Scientist: A tyrosine stands out among the leucines and isoleucines of this site, on a rhodanese-like protein from Desulfurobacteriaceae.

The target: MLKEKIMKMDIEFLASGGHKIGVDKFIELWKSGKAIMLDVRFKEEVNLCSFNFGINIPLDQLPQNLDKIPKDKLVATFCPEKIRATLAYAYLISEGFENVKILATSAADLADKIRPGLIRKLKESDR

The starting minibinder, 83 residues long: DEYEEELDKIEEKIKELREEFKGSKNEKVWDLLEDMEDSLKAAKKIVEHIKDEEDKEAFVKFIAILFAKEILAAKELYEEENS

This is the structural model for those sequences.
Amino acid sequence: MLKEKIMKMDIEFLASGGHKIGVDKFIELWKSGKAIMLDVRFKEEVNLCSFNFGINIPLDQLPQNLDKIPKDKLVATFCPEKIRATLAYAYLISEGFENVKILATSAADLADKIRPGLIRKLKESDR
Amino acid sequence: DEYEEELDKIEEKIKELREEFKGSKNEKVWDLLEDMEDSLKAAKKIVEHIKDEEDKEAFVKFIAILFAKEILAAKELYEEENS
């Protein structure tokens, strides 16, 4: 059952887009309360630059902290180079999480989305 | 056990890349190598927490596939410097 999900995570699966979520879609879901970011970077990295879209659990501490991860929201795993985020994704799937994606973004693209002036230009004046 | 041997082979391959890329001036090459090393250490700890033997085997195979992809990416970065 869980092994069957992991066994399907081959090179073709990794090349597909089914396990990823883009930054625009993630922000949309996050604003509506339907998604959080799981930042699996080391605490030292997060101390230098925090994105505050959810929670930080360094990857090597993930097995002991599964109870901190909500199962009623989309969990988007994040790290700058994707390796740790991909490992977290596969591990959470193996632990029975069903609503998990890899956040496919750079830190720069993510920061662009939180700039109030540029982001608000798409909104109507009634806000 | 045999899964530790598989992970050790990946670690040795990364060490071989570090030697192959010795002297590279491309900071992105070194960033990627360092991230692979750190990620593998975390992956080994995750594997220790997987109790079901078939799930552990599947996860170790996933690690191998992922790192094979990242090793190729590192080689491409190195070749860009030398082209």
């Amino acid at each position: 059952m869980l092994k069957e999900k992991i066994m399907k995570m081959d090179i073709e699966f990794l090349a597909s887009g089914g396990h990823k979520i883009g930054v625009d879609k993630f922000i949309e879901l996050w604003k509506s309360g339907k998604a959080i970011m799981l930042d699996v970077r080391f605490k030292e990295e997060v101390n230098l630059c925090s994105f505050n879209f959810g929670i930080n659990i360094p990857l090597d501490q993930l097995p002991q902290n599964l109870d901190k991860i909500p199962k009623d929201k989309l969990v988007a795993t994040f790290c700058p180079e994707k390796i740790r985020a991909t490992l977290a994704y596969a591990y959470l799937i193996s632990e029975g999480f069903e609503n998990v994606k890899i956040l496919a973004t750079s830190a720069a693209d993510l920061a662009d989305k939180i700039r109030p002036g540029l982001i608000r230009k798409l909104k109507e004046s009634d806000r | 056990d045999e899964y530790e041997e598989e992970l050790d082979k990946i670690e040795e391959k990364i060490k071989e890349l570090r030697e192959e890329f010795k002297g590279s001036k491309n900071e992105k090459v070194w960033d990627l190598l360092e991230d692979m090393e750190d990620s593998l250490k975390a992956a080994k700890k995750i594997v220790e927490h997987i109790k079901d033997e078939e799930d552990k085997e599947a996860f170790v195979k996933f690690i191998a596939i992922l790192f094979a992809k990242e090793i190729l990416a590192a080689k491409e970065l190195y070749e860009e410097e030398n082209s």

Colleague: That is the target's Tyr91, which the binder's second and third helices cover along with Ile83 and Leu87. Every structure and outcome here is computed, with no experimental check. Edits are always to the binder, and the residues they touch are the target's.

Scientist: Take Ala42 to Glu, Ile63 to Leu and Leu66 to Lys. Ala42 rests on Leu59 and Asp60, Ile63 grazes Leu87, and Leu66 meets Thr86 and Leu87. What does this do to affinity?

Colleague: It sharply reduces predicted affinity, and no reliable pose emerges. Glu42 may repel Asp60, while Lys66 would put charge against hydrophobic surface.

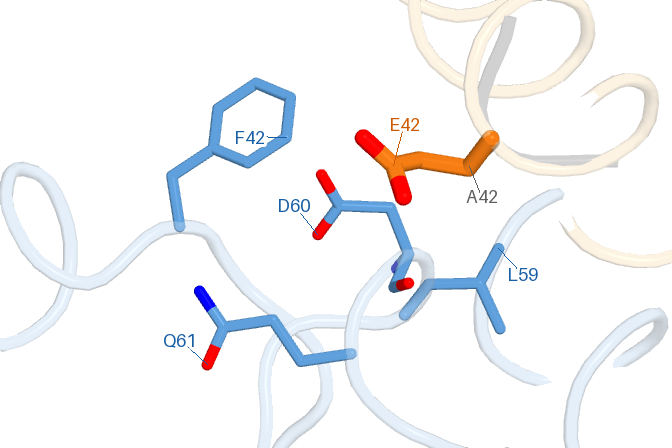
Ala42 to Glu on the parent's pose near target Leu59 and Asp60, with old side chains gray, new ones orange and target residues blue. Throughout, dashed lines are the polar contacts of just the one model drawn; the text goes by what most predictions agree on, which may be fewer bonds.

Scientist: Next, Asp35 to Glu, Ile46 to Leu, His49 to Asn and Ile63 to Met. Asp35 pairs with Arg84, Ile46 touches Leu59, Pro63 and Tyr91, and His49 hydrogen-bonds to Gln64. Is binding preserved?

Colleague: Preserved and improved, by prediction, so this becomes the parent. All four keep their partners, leaving the gain unexplained.

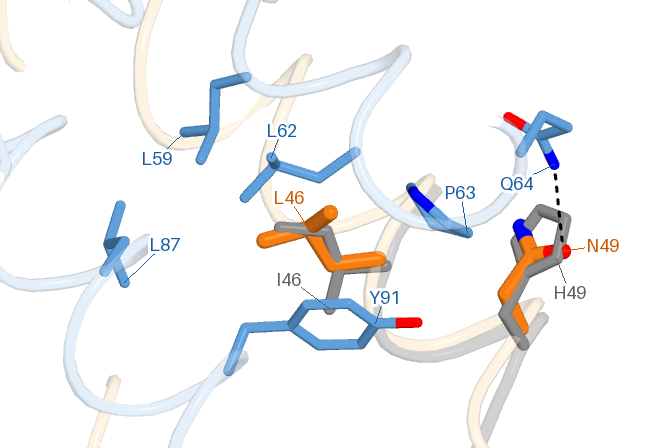
Ile46 to Leu and His49 to Asn near target Pro63, Gln64 and Tyr91.

Scientist: What happens with Asp55 to Val, Leu66 to Phe and Glu70 to Gln? Asp55 brushes Leu2 and Lys3, and Glu70 lies on Ile83.

Colleague: Binding likely goes up, and all three carry forward. Val55 meets Tyr91, Ser94 and Glu95, Phe66 adds Ile83, and Gln70 only skims it. Broader nonpolar packing probably helps.

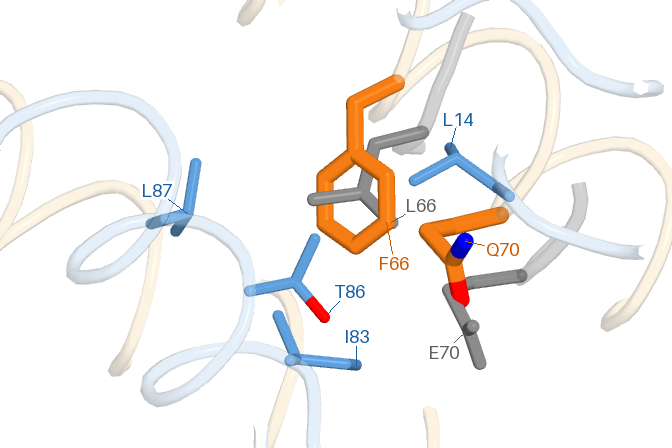
Leu66 to Phe and Glu70 to Gln near target Ile83, Thr86 and Leu87.

Scientist: Predict complex formation with Asp38 to Leu, Ser39 to Ile, Ala42 to Leu and Glu54 to Arg. Asp38 and Ala42 touch Phe42, Ser39 touches Ile83, and Glu54 grazes Lys3.

Colleague: It is predicted to be strongly disfavoured, without a dependable pose. Larger side chains at 39 and 42 may crowd the interface.

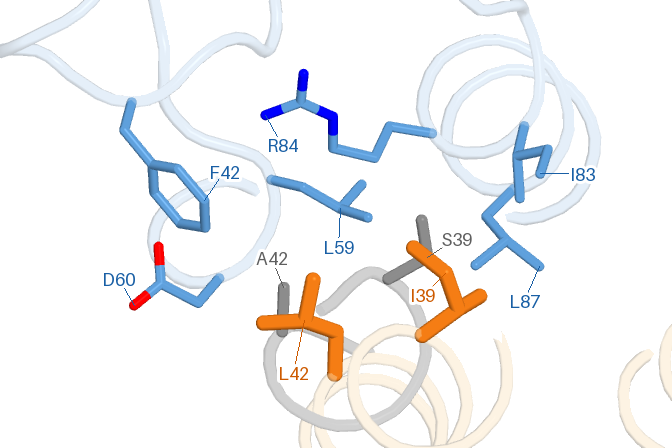
Ser39 to Ile and Ala42 to Leu near target Phe42, Leu59 and Ile83.

Scientist: Are Glu54 to Leu, Phe59 to Tyr and Gln70 to Phe an improvement? Phe59 sits against Leu87, Ala90 and Tyr91.

Colleague: No, a predicted regression. Tyr59 hydrogen-bonds to Leu87's backbone and Phe70 meets Ile83 and Thr86, though binder Phe62 loses Thr86. These contacts offer no clear cause.

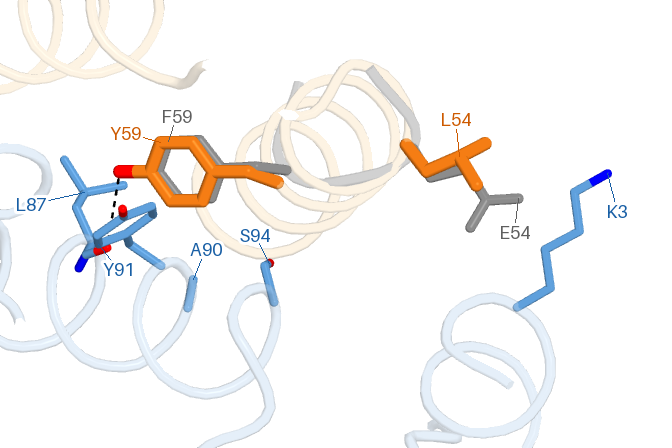
Phe59 to Tyr and Glu54 to Leu near target Lys3, Leu87 and Tyr91.

Scientist: Evaluate Glu54 to Leu, Met63 to Arg, Phe66 to Gln and Gln70 to Leu. Met63 skims Leu87, which Phe66 covers.

Colleague: A far worse binder in the model, with no trustworthy pose. Polar groups at 63 and 66 probably suit that hydrophobic patch poorly.

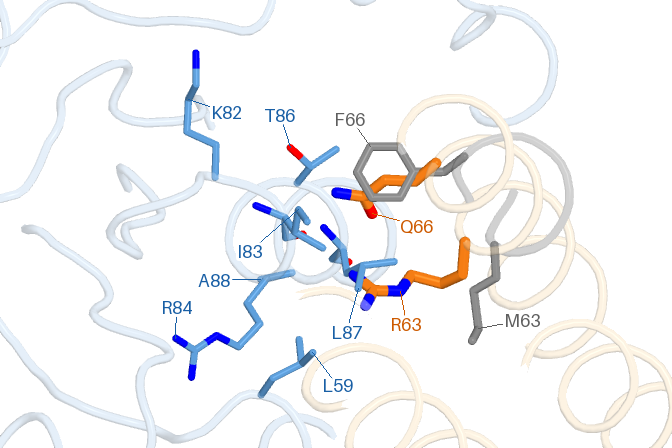
Phe66 to Gln and Met63 to Arg on the parent's pose near target Ile83 and Leu87.

Scientist: What do Glu35 to Pro, Val55 to Ile, Glu57 to Arg and Phe62 to Trp do to affinity? Glu35 pairs with Arg84, Glu57 has no steady partner, and Phe62 contacts Met9, Thr86 and Ala90.

Colleague: Predicted affinity falls steeply. Trp62 adds Leu87, but Ile55 loses Tyr91 and Glu95. Pro35 forfeits the salt bridge and may distort its helix.

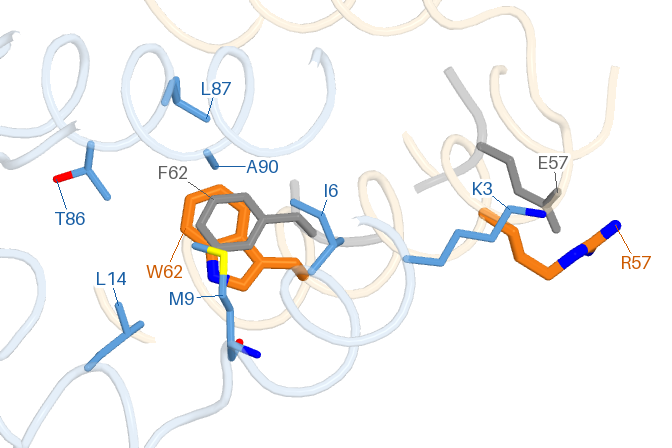
Phe62 to Trp and Glu57 to Arg near target Met9, Thr86 and Leu87.

Scientist: Is binding preserved with Ala42 to Glu, Phe62 to Leu and Lys69 to Arg? Lys69 leans on Ile11.

Colleague: No, it is predicted to be greatly reduced, and placement is uncertain. Acid near Asp60 is again suspect, as is losing the ring at 62.

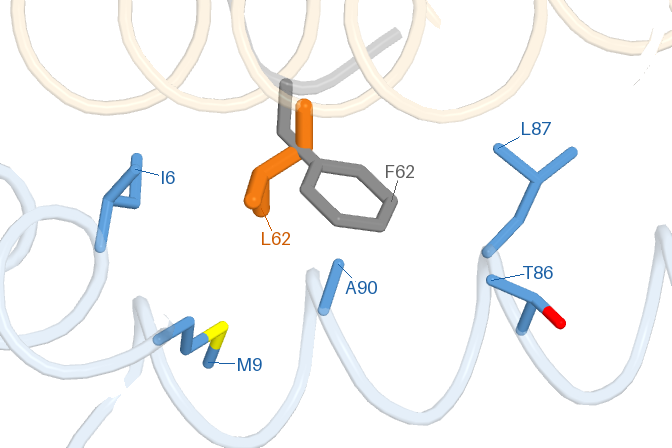
Phe62 to Leu near target Met9, Thr86 and Ala90.

Scientist: What happens with Glu35 to Met, Asn49 to Tyr, Glu57 to Gln and Phe59 to Trp? Asn49 touches Pro63 and Gln64.

Colleague: Binding likely goes far down. Tyr49 gains Tyr91, but Met35 cannot pair with Arg84. Trp59 keeps only Ala90, perhaps being too bulky.

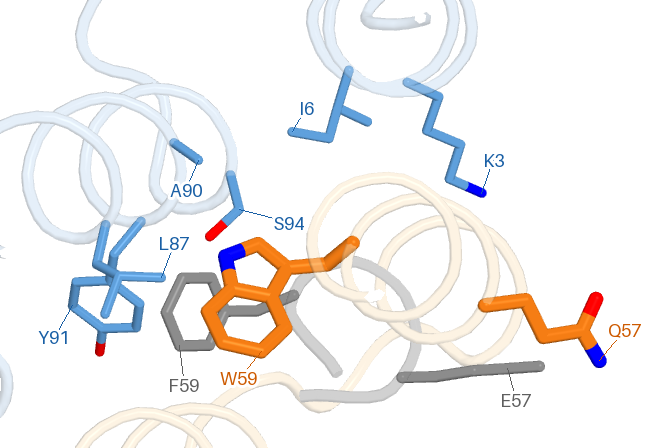
Phe59 to Trp and Glu57 to Gln near target Leu87, Ala90 and Tyr91.

Scientist: How does the complex fare with Asp38 to Arg, Glu57 to Arg, Phe66 to Leu and Lys69 to Met? Phe66 spans Ile83, Thr86 and Leu87.

Colleague: Its formation is predicted to be disfavoured, despite Arg38 pairing with Glu44. Leu66 keeps those partners but may cover them less fully, and Met69 leaves Ile11.

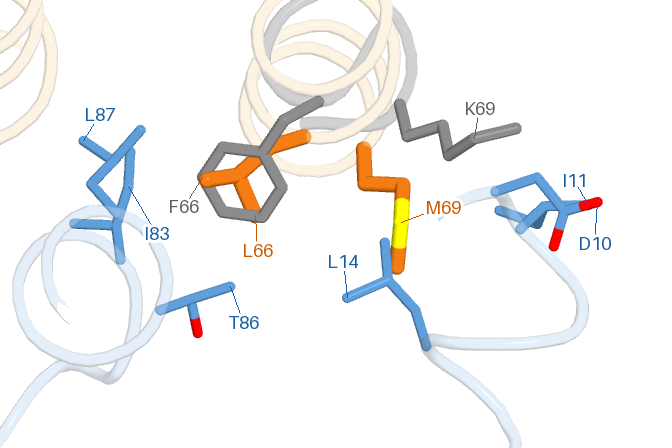
Phe66 to Leu and Lys69 to Met near target Ile11, Ile83 and Leu87.

Scientist: Do Glu35 to Asp, Ala42 to Leu, Phe59 to Tyr and Phe62 to Leu improve on the parent's contacts with Arg84, Leu59, Leu87 and Ala90, respectively?

Colleague: No, a large predicted regression. Asp35 loses Arg84, Leu62 loses Thr86 and Ala90, and binder Phe66 and Phe67 leave Leu87. Asp35 makes that salt bridge in the starting design, so Leu42, now against Arg84, may be shifting the fit.

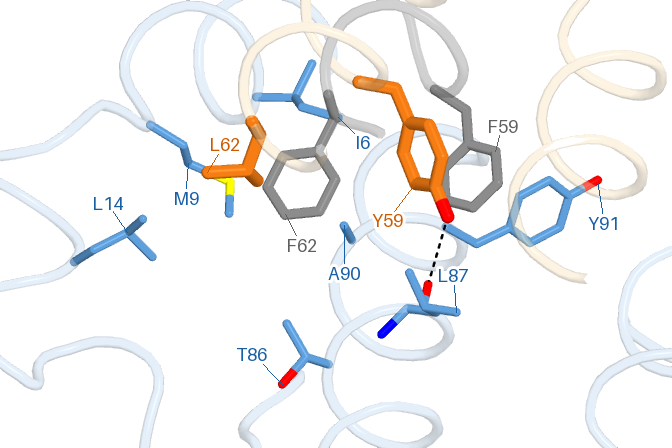
Phe62 to Leu and Phe59 to Tyr near target Thr86, Leu87 and Ala90.

Scientist: Evaluate Glu35 to Lys, Ile50 to Val and Val55 to Ala. Both Ile50, in a loop, and Val55 touch Tyr91.

Colleague: A much worse predicted binder. Val50 keeps Tyr91 but Ala55 loses it, and Lys35 sits near Arg84, probably turning attraction into repulsion.

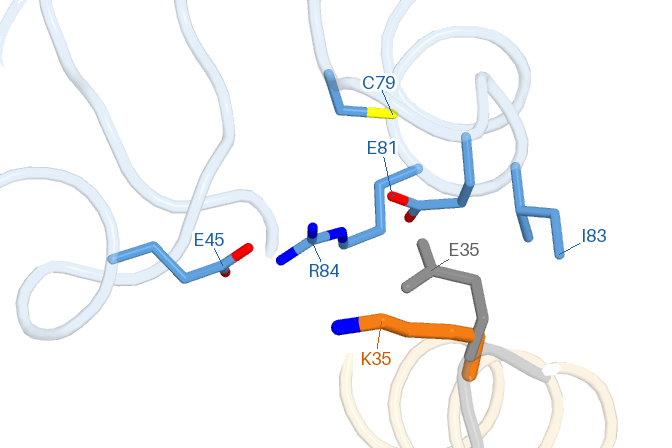
Glu35 to Lys near target Glu81, Ile83 and Arg84.

Scientist: What about affinity with Ala42 to Val, Val55 to Leu and Phe62 to Leu? The originals meet Phe42, Ser94 and Thr86, respectively.

Colleague: It drops heavily in the prediction, with no convincing pose. Even among hydrophobic residues, shape seems to matter.

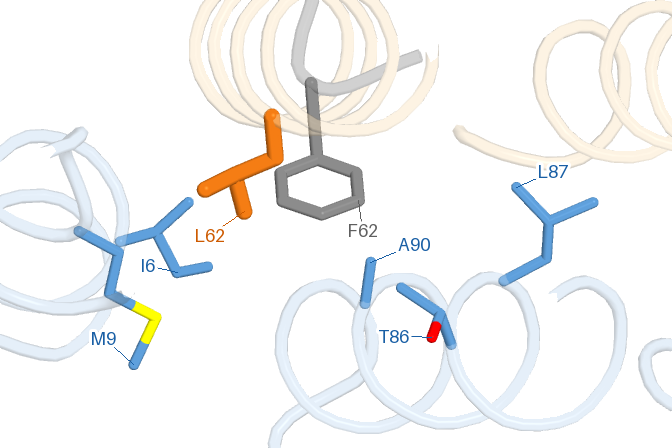
Phe62 to Leu near target Met9, Thr86 and Ala90.

Scientist: Does binding survive Leu46 to Lys and Phe59 to Leu? Both touch Tyr91, and Leu46 also nestles against target Leu59, Leu62 and Pro63.

Colleague: No, predicted binding is far weaker and the pose unresolved. Lys46 would probably bury a charge in that nonpolar pocket.

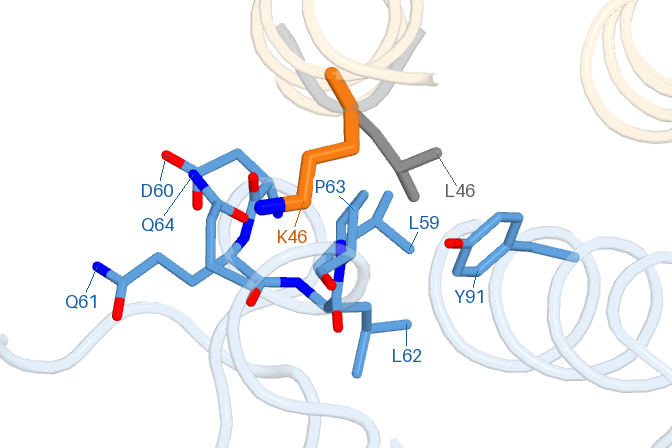
Leu46 to Lys on the parent's pose near target Leu59, Pro63 and Tyr91.

Scientist: What happens with just Ala42 to Val, against Phe42 and Leu59, and Ile50 to Val, against Tyr91?

Colleague: Binding likely goes far down. Val50 keeps Tyr91, Val42 trades Phe42 for Asp60, and binder Phe66 loses Leu87. Every enlargement at 42 has fared badly, suggesting little room, though none comes alone.

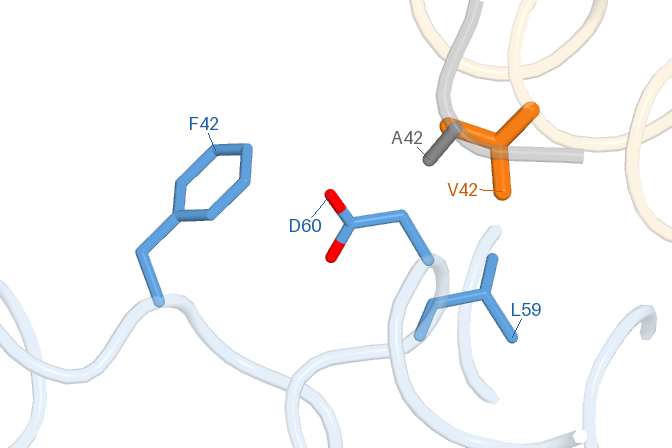
Ala42 to Val near target Phe42, Leu59 and Asp60.

Scientist: Predict the effect of Glu54 to Asn, Phe59 to Leu and Phe62 to Ile. Both rings touch Ala90.

Colleague: Complex formation is predicted to be strongly disfavoured. Position 59 loses Leu87, 62 loses Thr86 and Ala90, and binder Glu35 and Asp38 approach the like-charged Glu45. The rings may keep the helices seated.

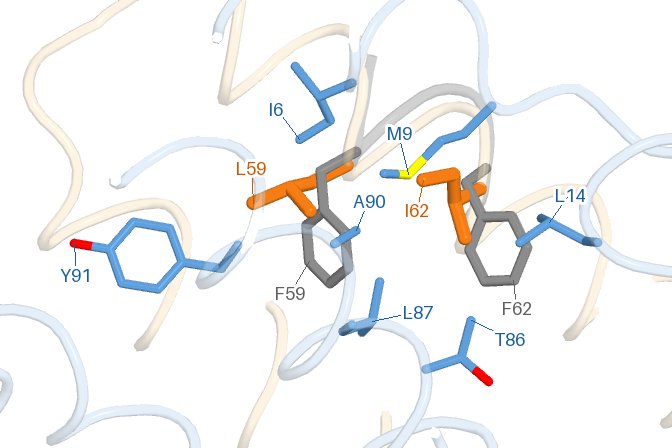
Phe62 to Ile and Phe59 to Leu, with the parent laid onto the new pose, near target Leu87 and Ala90.

Scientist: Are Met36 to Ser and Ala43 to Val an improvement? Met36 brushes Ile83, and Ala43 brushes Leu59 and Leu87.

Colleague: No, a large predicted regression with no credible pose. Such light contacts explain little, so the binder's own packing may suffer.

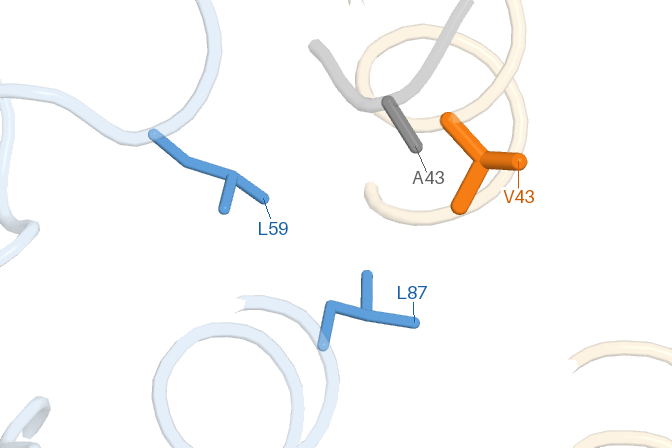
Ala43 to Val near target Leu59 and Leu87.

Scientist: Evaluate Ala58 to Phe and Phe59 to Tyr. Ala58 touches only Ile6, and Phe59 touches Leu87, Ala90 and Tyr91.

Colleague: A better predicted binder, and the new parent. Phe58 reaches Met7, Ile11, Leu14 and Ser94, Tyr59 adds its hydrogen bond to Leu87's backbone, and binder Phe62, Ile65 and Phe66 gain Ala15. Tyr59 also appears in poorer designs, so Phe58's hydrophobic reach may matter more, but neither is tested alone.

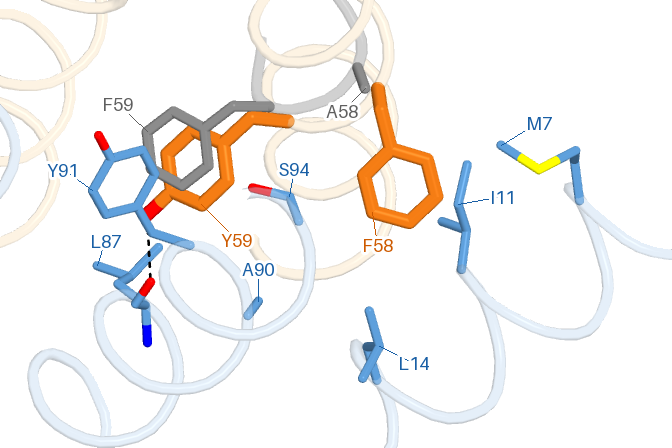
Phe59 to Tyr and Ala58 to Phe near target Met7, Ile11, Leu14 and Leu87.

Scientist: What do Glu12 to Arg, Leu32 to Lys, Val55 to Asn and Phe66 to Leu do to affinity? Binder Glu12 has no steady partner, Leu32 grazes Ile83, Val55 meets Ser94 and Glu95, and Phe66 stretches from Ala15 to Leu87.

Colleague: They reduce it in the model. Asn55 hydrogen-bonds to Ser94's backbone, but Leu66 loses Ala15 and Ile83. The lost packing probably outweighs that bond.

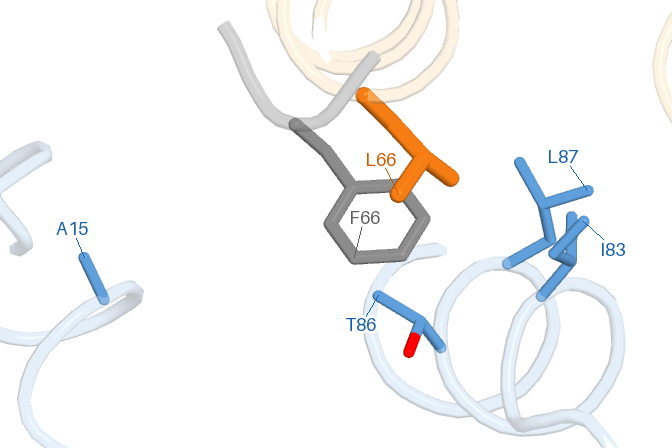
Phe66 to Leu near target Ala15, Ile83 and Leu87.

Scientist: Which design is best overall, and what does this target want?

Colleague: The one that introduces Phe58 with Tyr59, predicted to be far better than the start: DEYEEELDKIEEKIKELREEFKGSKNEKVWDLLEEMEDSLKAAKKLVENIKDEEVKEFYVKFMAIFFAKQILAAKELYEEENS

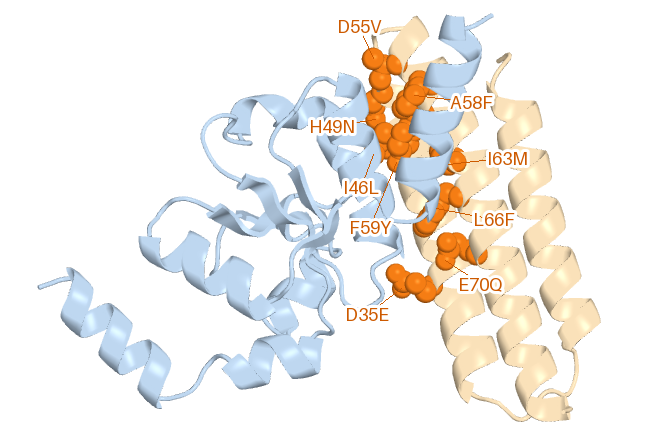
The final complex, with the target pale blue, the binder pale orange and changed side chains as orange spheres.

Colleague: The predictions favour aromatic rings at binder positions 58, 59, 62 and 66, covering the target's Met7 to Ala15 and Ile83 to Tyr91. Leu46 and Ile50 pack against Tyr91, with Val55 on nearby Ser94. Around the edge, binder Glu35, Lys45 and Lys69 pair with target Arg84, Asp60 and Glu12.

They also favour keeping 39, 42 and 43 small, and avoiding charge at 46 or 66, tryptophan or aliphatic replacements at 59 and 62, and loss of the acid at 35. Since edits always come in groups, each preference remains an inference.